How does a binder grip a surface made largely of loops, where greasy side chains lie beside exposed backbone? It has to cover the former while finding hydrogen-bond partners for the latter. That was the problem posed to a nanobody by this site on a thioredoxin family protein from Parabasalia. All structures and binding outcomes here were computed, and none was measured.

The target: MEHPVNLSLFNGTFDELSNVVGGANGLVVTVFGAHWCPPCKRYAEALPSIAIEYPKVTFLQINADESVELVQHYGIFSIPHTKFLKAGQGNQIQELAAITGFDLSQIKTKIQQYGN

The starting nanobody: EVQLQASGGGLVQAGGSLRLSCAASGRTSSIAAMAWFRQAPGKEREFVTAILLSNGETSYTDSVKGRFTISRDNAKNTVYLEMNSLKPEDTAVYYCATARFLVDDITDIEEAYKYWGQGTQVTVSS

The two are predicted to dock like this:
């Protein structure tokens, strides 16, 4: 299958994330993980297929070891961690839901609930 | 970067008690959990106990439940291990370690612990 255009790595600041979410036309799903983390690796392997299944959703993979500002901003202490985001008023981020762990059924349920 | 200083080991007779301490310094605001692991001669290092710094929840490997207690001093980023009713099979080098992230909220995954102290010897004689 072709590389999904709606899946990318994100290593920017919170302000840059706000711009991505504000420019997105729908749900943005951020996935915090690390290469040494076994369920994070399984999640990363599944993400391209999920992105193909939900082409209107934007998926951002975030390296938790490198993204110190975002990890501290969101208080993330367990990975993998998934946030379901949409644009709010004035380029604000609205957090719709979050999931700790890799639970494919729960992740797809949230995408269906909040996705375009 | 986190530095860990463990202390309190020693020689004790079976049935005795020891108290270990582990002080963390450096970038301690990012610690999710502090844990004790131990390694007996000729054996693999094993999880003993952990405490989550966010809420104080504790976990223990089965062989130490009811005998060992982990606690913390939030003001100094120090954890303690009270070891009671010690047995010869508790003889090991005890290591404290910290994790920045838990994996699936699980405390006994050794790979998650990125920063380790030098260890302190506990020897329990019969």
């Amino acid at each position: 299958m072709e590389h999904p255009v709606n899946l990318s790595l994100f290593n920017g600041t919170f302000d840059e994330l706000s711009n991505v979410v504000g420019g997105a036309n729908g749900l943005v799903v951020t996935v915090f993980g690390a290469h040494w983390c076994p369920p994070c690796k399984r999640y990363a392997e599944a993400l391209p297929s999920i992105a193909i299944e939900y082409p209107k959703v934007t998926f951002l993979q975030i390296n938790a070891d490198e993204s110190v500002e975002l990890v501290q901003h969101y208080g993330i202490f367990s990975i993998p961690h998934t946030k379901f985001l949409k644009a709010g008023q004035g380029n604000q981020i609205q957090e719709l839901a979050a999931i700790t762990g890799f639970d494919l059924s729960q992740i797809k349920t949230k995408i269906q609930q909040y996705g375009n | 970067e986190v530095q860990l200083q463990a202390s309190g080991g020693g020689l004790v007779q079976a049935g005795g008690s020891l108290r270990l301490s582990c002080a963390a310094s450096g970038r301690t605001s990012s610690i999710a959990a502090m844990a004790w692991f131990r390694q007996a001669p000729g054996k693999e290092r094993e999880f003993v106990t952990a405490i989550l710094l966010s809420n104080g929840e504790t976990s223990y490997t089965d062989s130490v439940k009811g005998r060992f207690t982990i606690s913390r001093d939030n003001a100094k980023n120090t954890v303690y291990l009270e070891m009671n009713s010690l047995k010869p099979e508790d003889t090991a080098v005890y290591y404290c370690a910290t994790a920045r992230f838990l994996v699936d909220d699980i405390t006994d995954i050794e790979e998650a612990y990125k920063y380790w102290g030098q260890g302190t010897q506990v020897t329990v004689s019969s």

Numbering runs sequentially along each chain, without an antibody scheme. Initially, the binder's CDR3 lay across target residues W36, C37, P39 and F77 to I79, while CDR1 also reached F77. Each candidate was made from the best design so far, the parent.

## Candidate 1: V103I

Once V103I was in the sequence, predicted affinity was essentially unchanged. Isoleucine covered the same target residues as valine: W36, C37 and P39. Elsewhere, binder K114 gained a salt bridge to target D65, while hydrogen bonds to target S78 and I79 disappeared, perhaps an even trade.

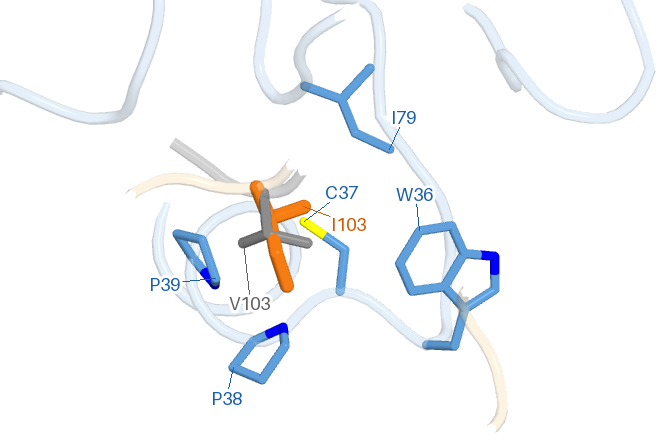
V103I near target W36, C37 and P39, with the old side chain gray, the new one orange and target residues blue. In every panel, a dashed line is a polar contact in that particular model; only those that persist from model to model count as bonds in the text.

## Candidate 2: I31V

With I31V present, the binder's modelled hold stayed about the same. Both side chains at this CDR1 position only grazed target F77, so there was probably little to lose.

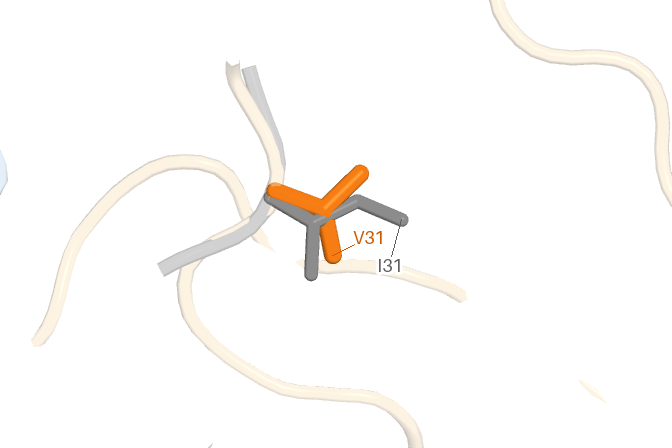
I31V, with no target residue close enough to be drawn.

## Candidate 3: F101S

Against the parent, the F101S variant lost heavily on predicted affinity. In CDR3, phenylalanine had nestled against target A64, V71, I76, F77 and I79. Serine yielded no reliable complex, presumably because a small polar group could not cover that hydrophobic patch.

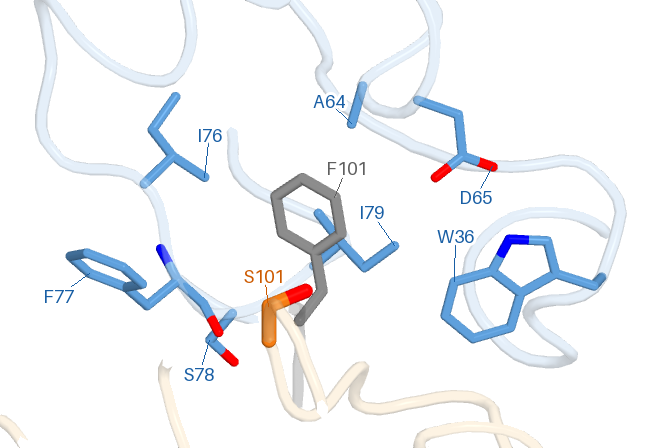
F101S laid onto the parent's pose, near target I76, F77 and I79.

## Candidate 4: A32G and F101R

From what the model said, A32G with F101R likely diminished binding severely. Binder A32 had rested against target F77, and F101 in the hydrophobic patch, but now no dependable arrangement emerged. Burying arginine's charge was a plausible culprit, although glycine's contribution could not be separated.

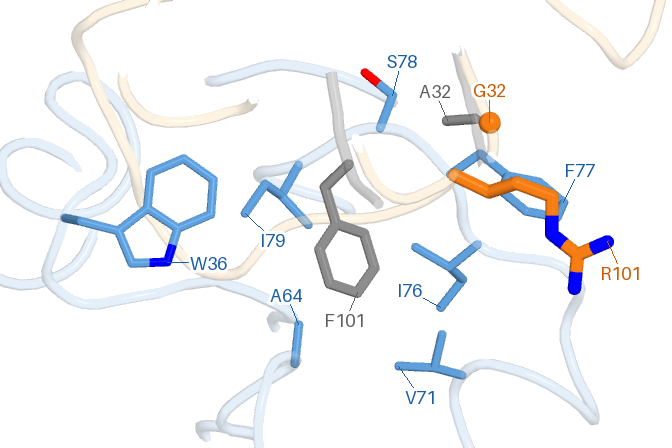
F101R and A32G laid onto the parent's pose, near target V71, F77 and I79.

## Candidate 5: L102D

Taken on its own, L102D appeared binding-neutral in the prediction. Like leucine, aspartate formed backbone hydrogen bonds with target F77 and I79, and it also touched S78. Other polar contacts came and went. This CDR3 position seemed to work mainly through its backbone, which would explain why a charge was tolerated.

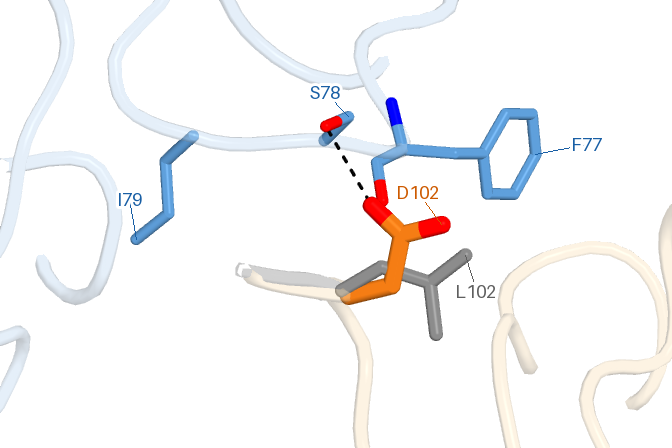
L102D beside target F77, S78 and I79.

## Candidate 6: S30H and L102I

Once S30H and L102I were in the sequence, predicted affinity was higher. In CDR1, serine had only brushed target F77. Histidine spread across V71, Q72, G75, I76 and F77 and hydrogen-bonded to the I76 backbone, while binder I102 kept leucine's backbone bonds. A ring offering both surface and a polar nitrogen was the likelier source of the gain, though neither mutation was tried alone. Both were carried forward.

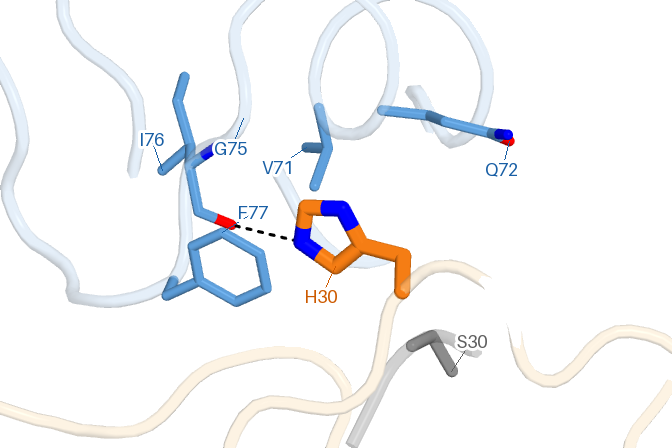
S30H with target V71, Q72, G75, I76 and F77.

## Candidate 7: I102Y and K114L

With I102Y and K114L present, the modelled hold loosened. Tyrosine kept the backbone bonds and added contact with target F77 and S78, but leucine could not maintain the salt bridge that K114 made to target D65 in this parent. Binder H30 also lost its hydrogen bond and some packing. Either loss might have mattered.

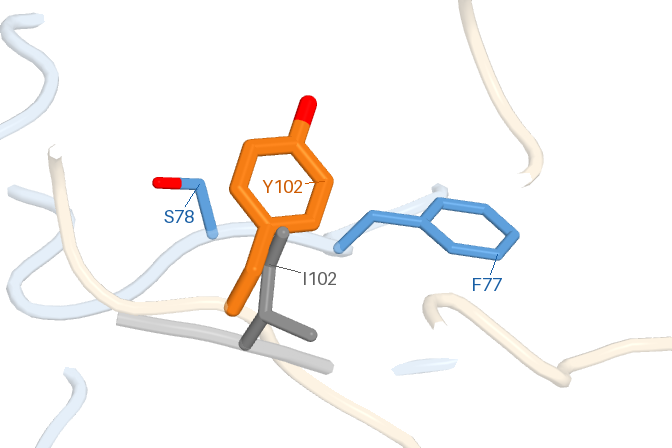
I102Y beside target F77 and S78.

## Candidate 8: I102P

Against the parent, the I102P variant lost badly on predicted affinity. Isoleucine had paired its backbone with target F77 and I79, whereas proline gave no credible complex. Proline lacks an amide hydrogen and restricts the backbone, so it probably broke that pairing.

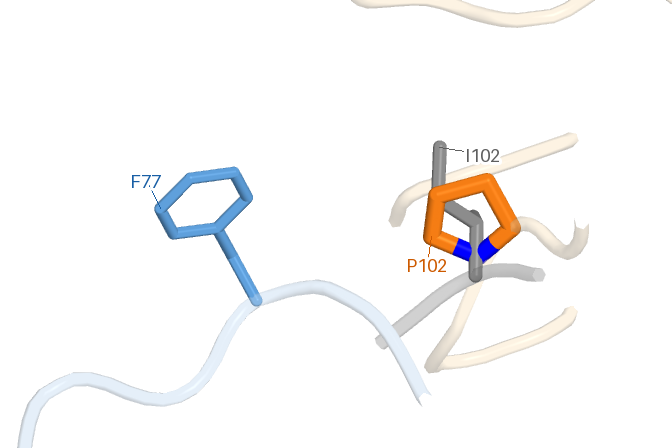
I102P beside target F77.

## Candidate 9: F101V

From what the model said, F101V likely enhanced binding. Valine retained phenylalanine's contacts with target W36, F77 and I79 and gave up those with A64 and D65. Meanwhile, binder R100 reached target V71, and binder E111 hydrogen-bonded to target H35. Unlike serine, valine kept the position hydrophobic, and its smaller size may have let neighbours settle. This became the parent.

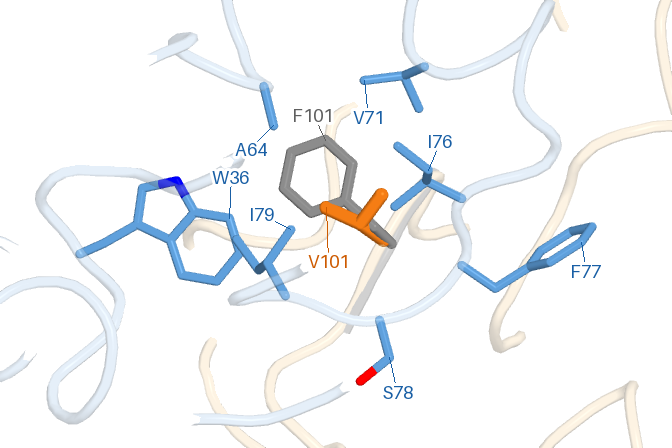
F101V among target W36, F77 and I79.

## Candidate 10: A32T

Taken on its own, A32T appeared to disfavor binding in the model. Threonine touched target F77 just as alanine had, but binder H30 lost its bond to target I76 and its contacts with V71 and G75. Branching close to the backbone may have nudged CDR1 out of position.

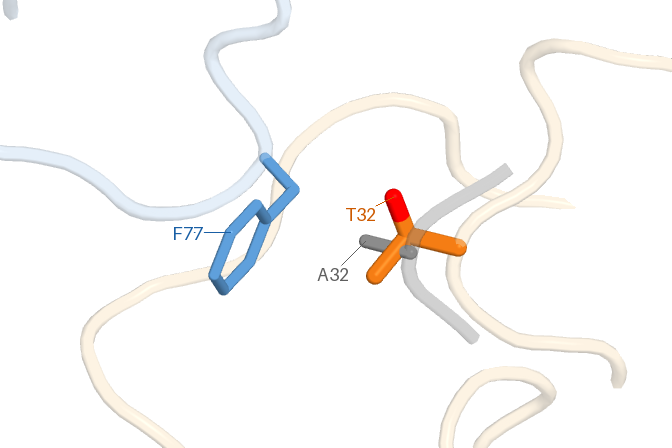
A32T beside target F77.

## Candidate 11: R100S and A112V

Once R100S and A112V were in CDR3, predicted affinity was lower. Arginine had lain along target V68 and V71, while serine merely skimmed I76 and F77. Valine, like alanine, met target W36, but binder V101 lost contact with that tryptophan and E111 lost its bond to target H35. The cost could not be assigned to either mutation.

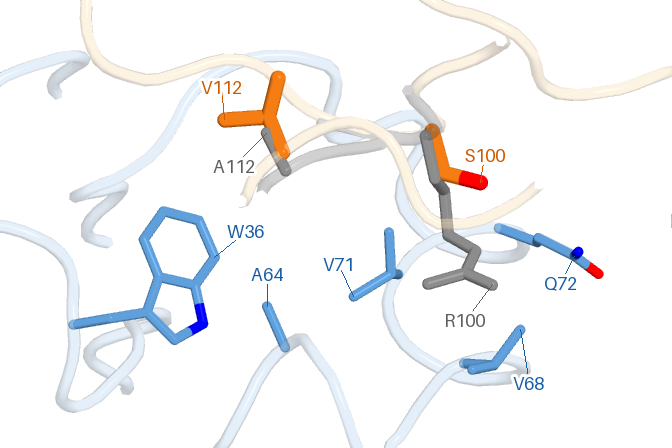
R100S and A112V with target W36, V68 and V71.

## Candidate 12: R100N

With R100N present, the modelled hold was about as firm as before. Asparagine gave up arginine's packing against target V68 and V71 for only glancing contacts. Arginine therefore looked dispensable, which cast some suspicion on A112V in the previous pair, although serine and asparagine need not behave alike. The parent kept R100.

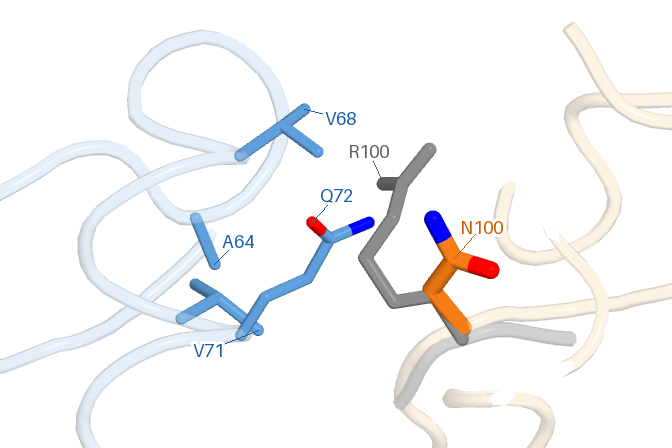
R100N near target V68 and V71.

## Candidate 13: V103A

Against the parent, the V103A variant won on predicted affinity. Alanine let go of target W36 but stayed against C37 and P39, while binder D104 gained contact with P39 and binder I109 with P38. A smaller side chain may have let CDR3 settle against the prolines, whereas the larger isoleucine had offered no benefit earlier. V103A was carried forward.

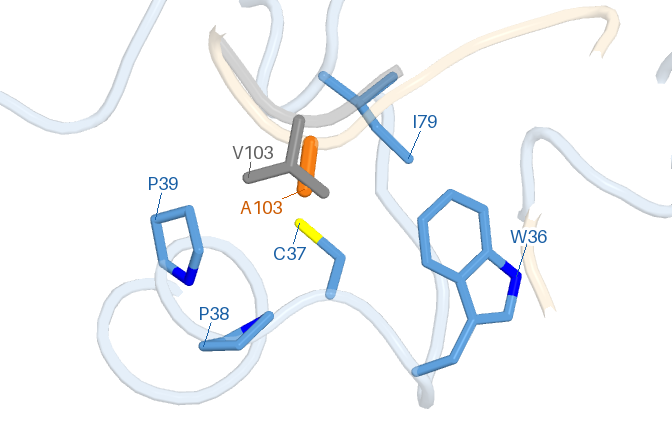
V103A near target W36, C37, P38 and P39.

## Candidate 14: A32E

From what the model said, A32E likely had little effect on binding. Glutamate preserved alanine's contact with target F77, and binder R100 slipped off target V71. Binder H30 kept its contacts, so size alone seemed a poor explanation for the earlier threonine result.

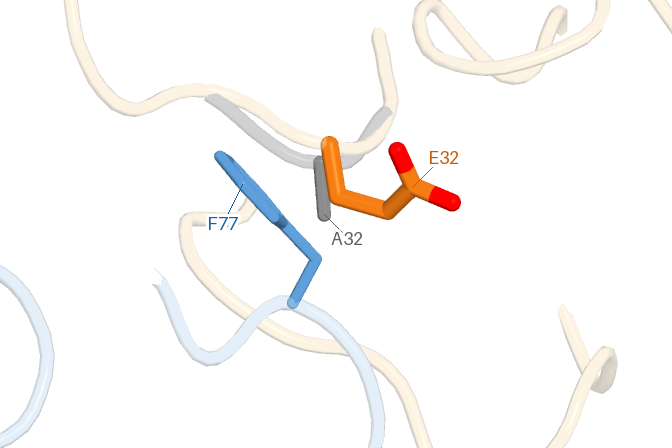
A32E beside target F77.

## Candidate 15: V101F and I102L

Taken together, V101F and I102L appeared binding-neutral in the prediction. Restoring phenylalanine added contacts with target A64, D65 and V71, though binder R100 lost V71, and leucine kept the backbone bonds. The contacts did not explain why valine's earlier advantage failed to show here. The parent stayed.

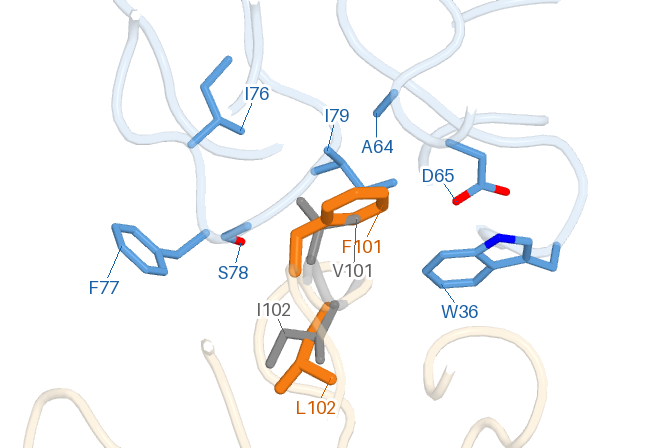
V101F and I102L with target W36, A64, D65, F77 and I79.

## What this target wanted

The best design was candidate 13, carrying S30H, F101V, L102I and V103A. Its interface was modelled with confidence, and it was predicted to bind far better than the start.

The final nanobody: EVQLQASGGGLVQAGGSLRLSCAASGRTSHIAAMAWFRQAPGKEREFVTAILLSNGETSYTDSVKGRFTISRDNAKNTVYLEMNSLKPEDTAVYYCATARVIADDITDIEEAYKYWGQGTQVTVSS

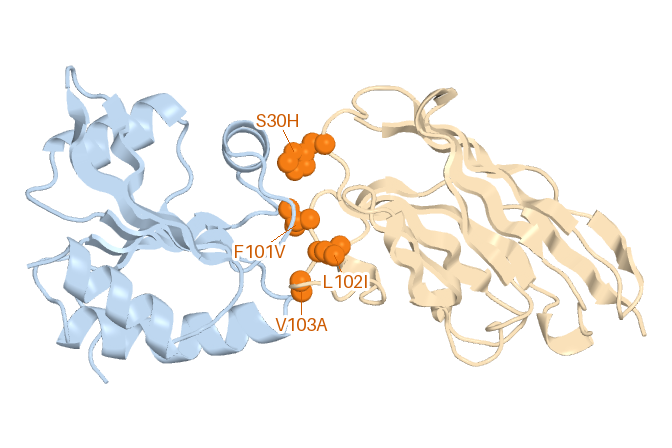
The final complex, with the target pale blue, the binder pale orange and side chains differing from the start as orange spheres.

The predictions favored a hydrophobic residue at binder position 101, valine or phenylalanine, against target F77 and I79. Next door, position 102 needed a backbone able to pair with those same residues, and accepted leucine, isoleucine or aspartate. A small alanine was preferred at 103, against target C37 and P39. In CDR1, the favored designs carried histidine at 30, covering target V71, Q72 and G75 to F77 and bonding to the I76 backbone.

Around that core, binder D104 hydrogen-bonded to target S78 and I79, binder I109, E111 and A112 lay against target W36, and binder K114 paired with target D65, though these roles were not tested in isolation. Binder positions 31 and 100 looked more forgiving. The predictions argued against serine at 101, proline at 102 and threonine at 32, and less certainly against arginine at 101 and leucine at 114.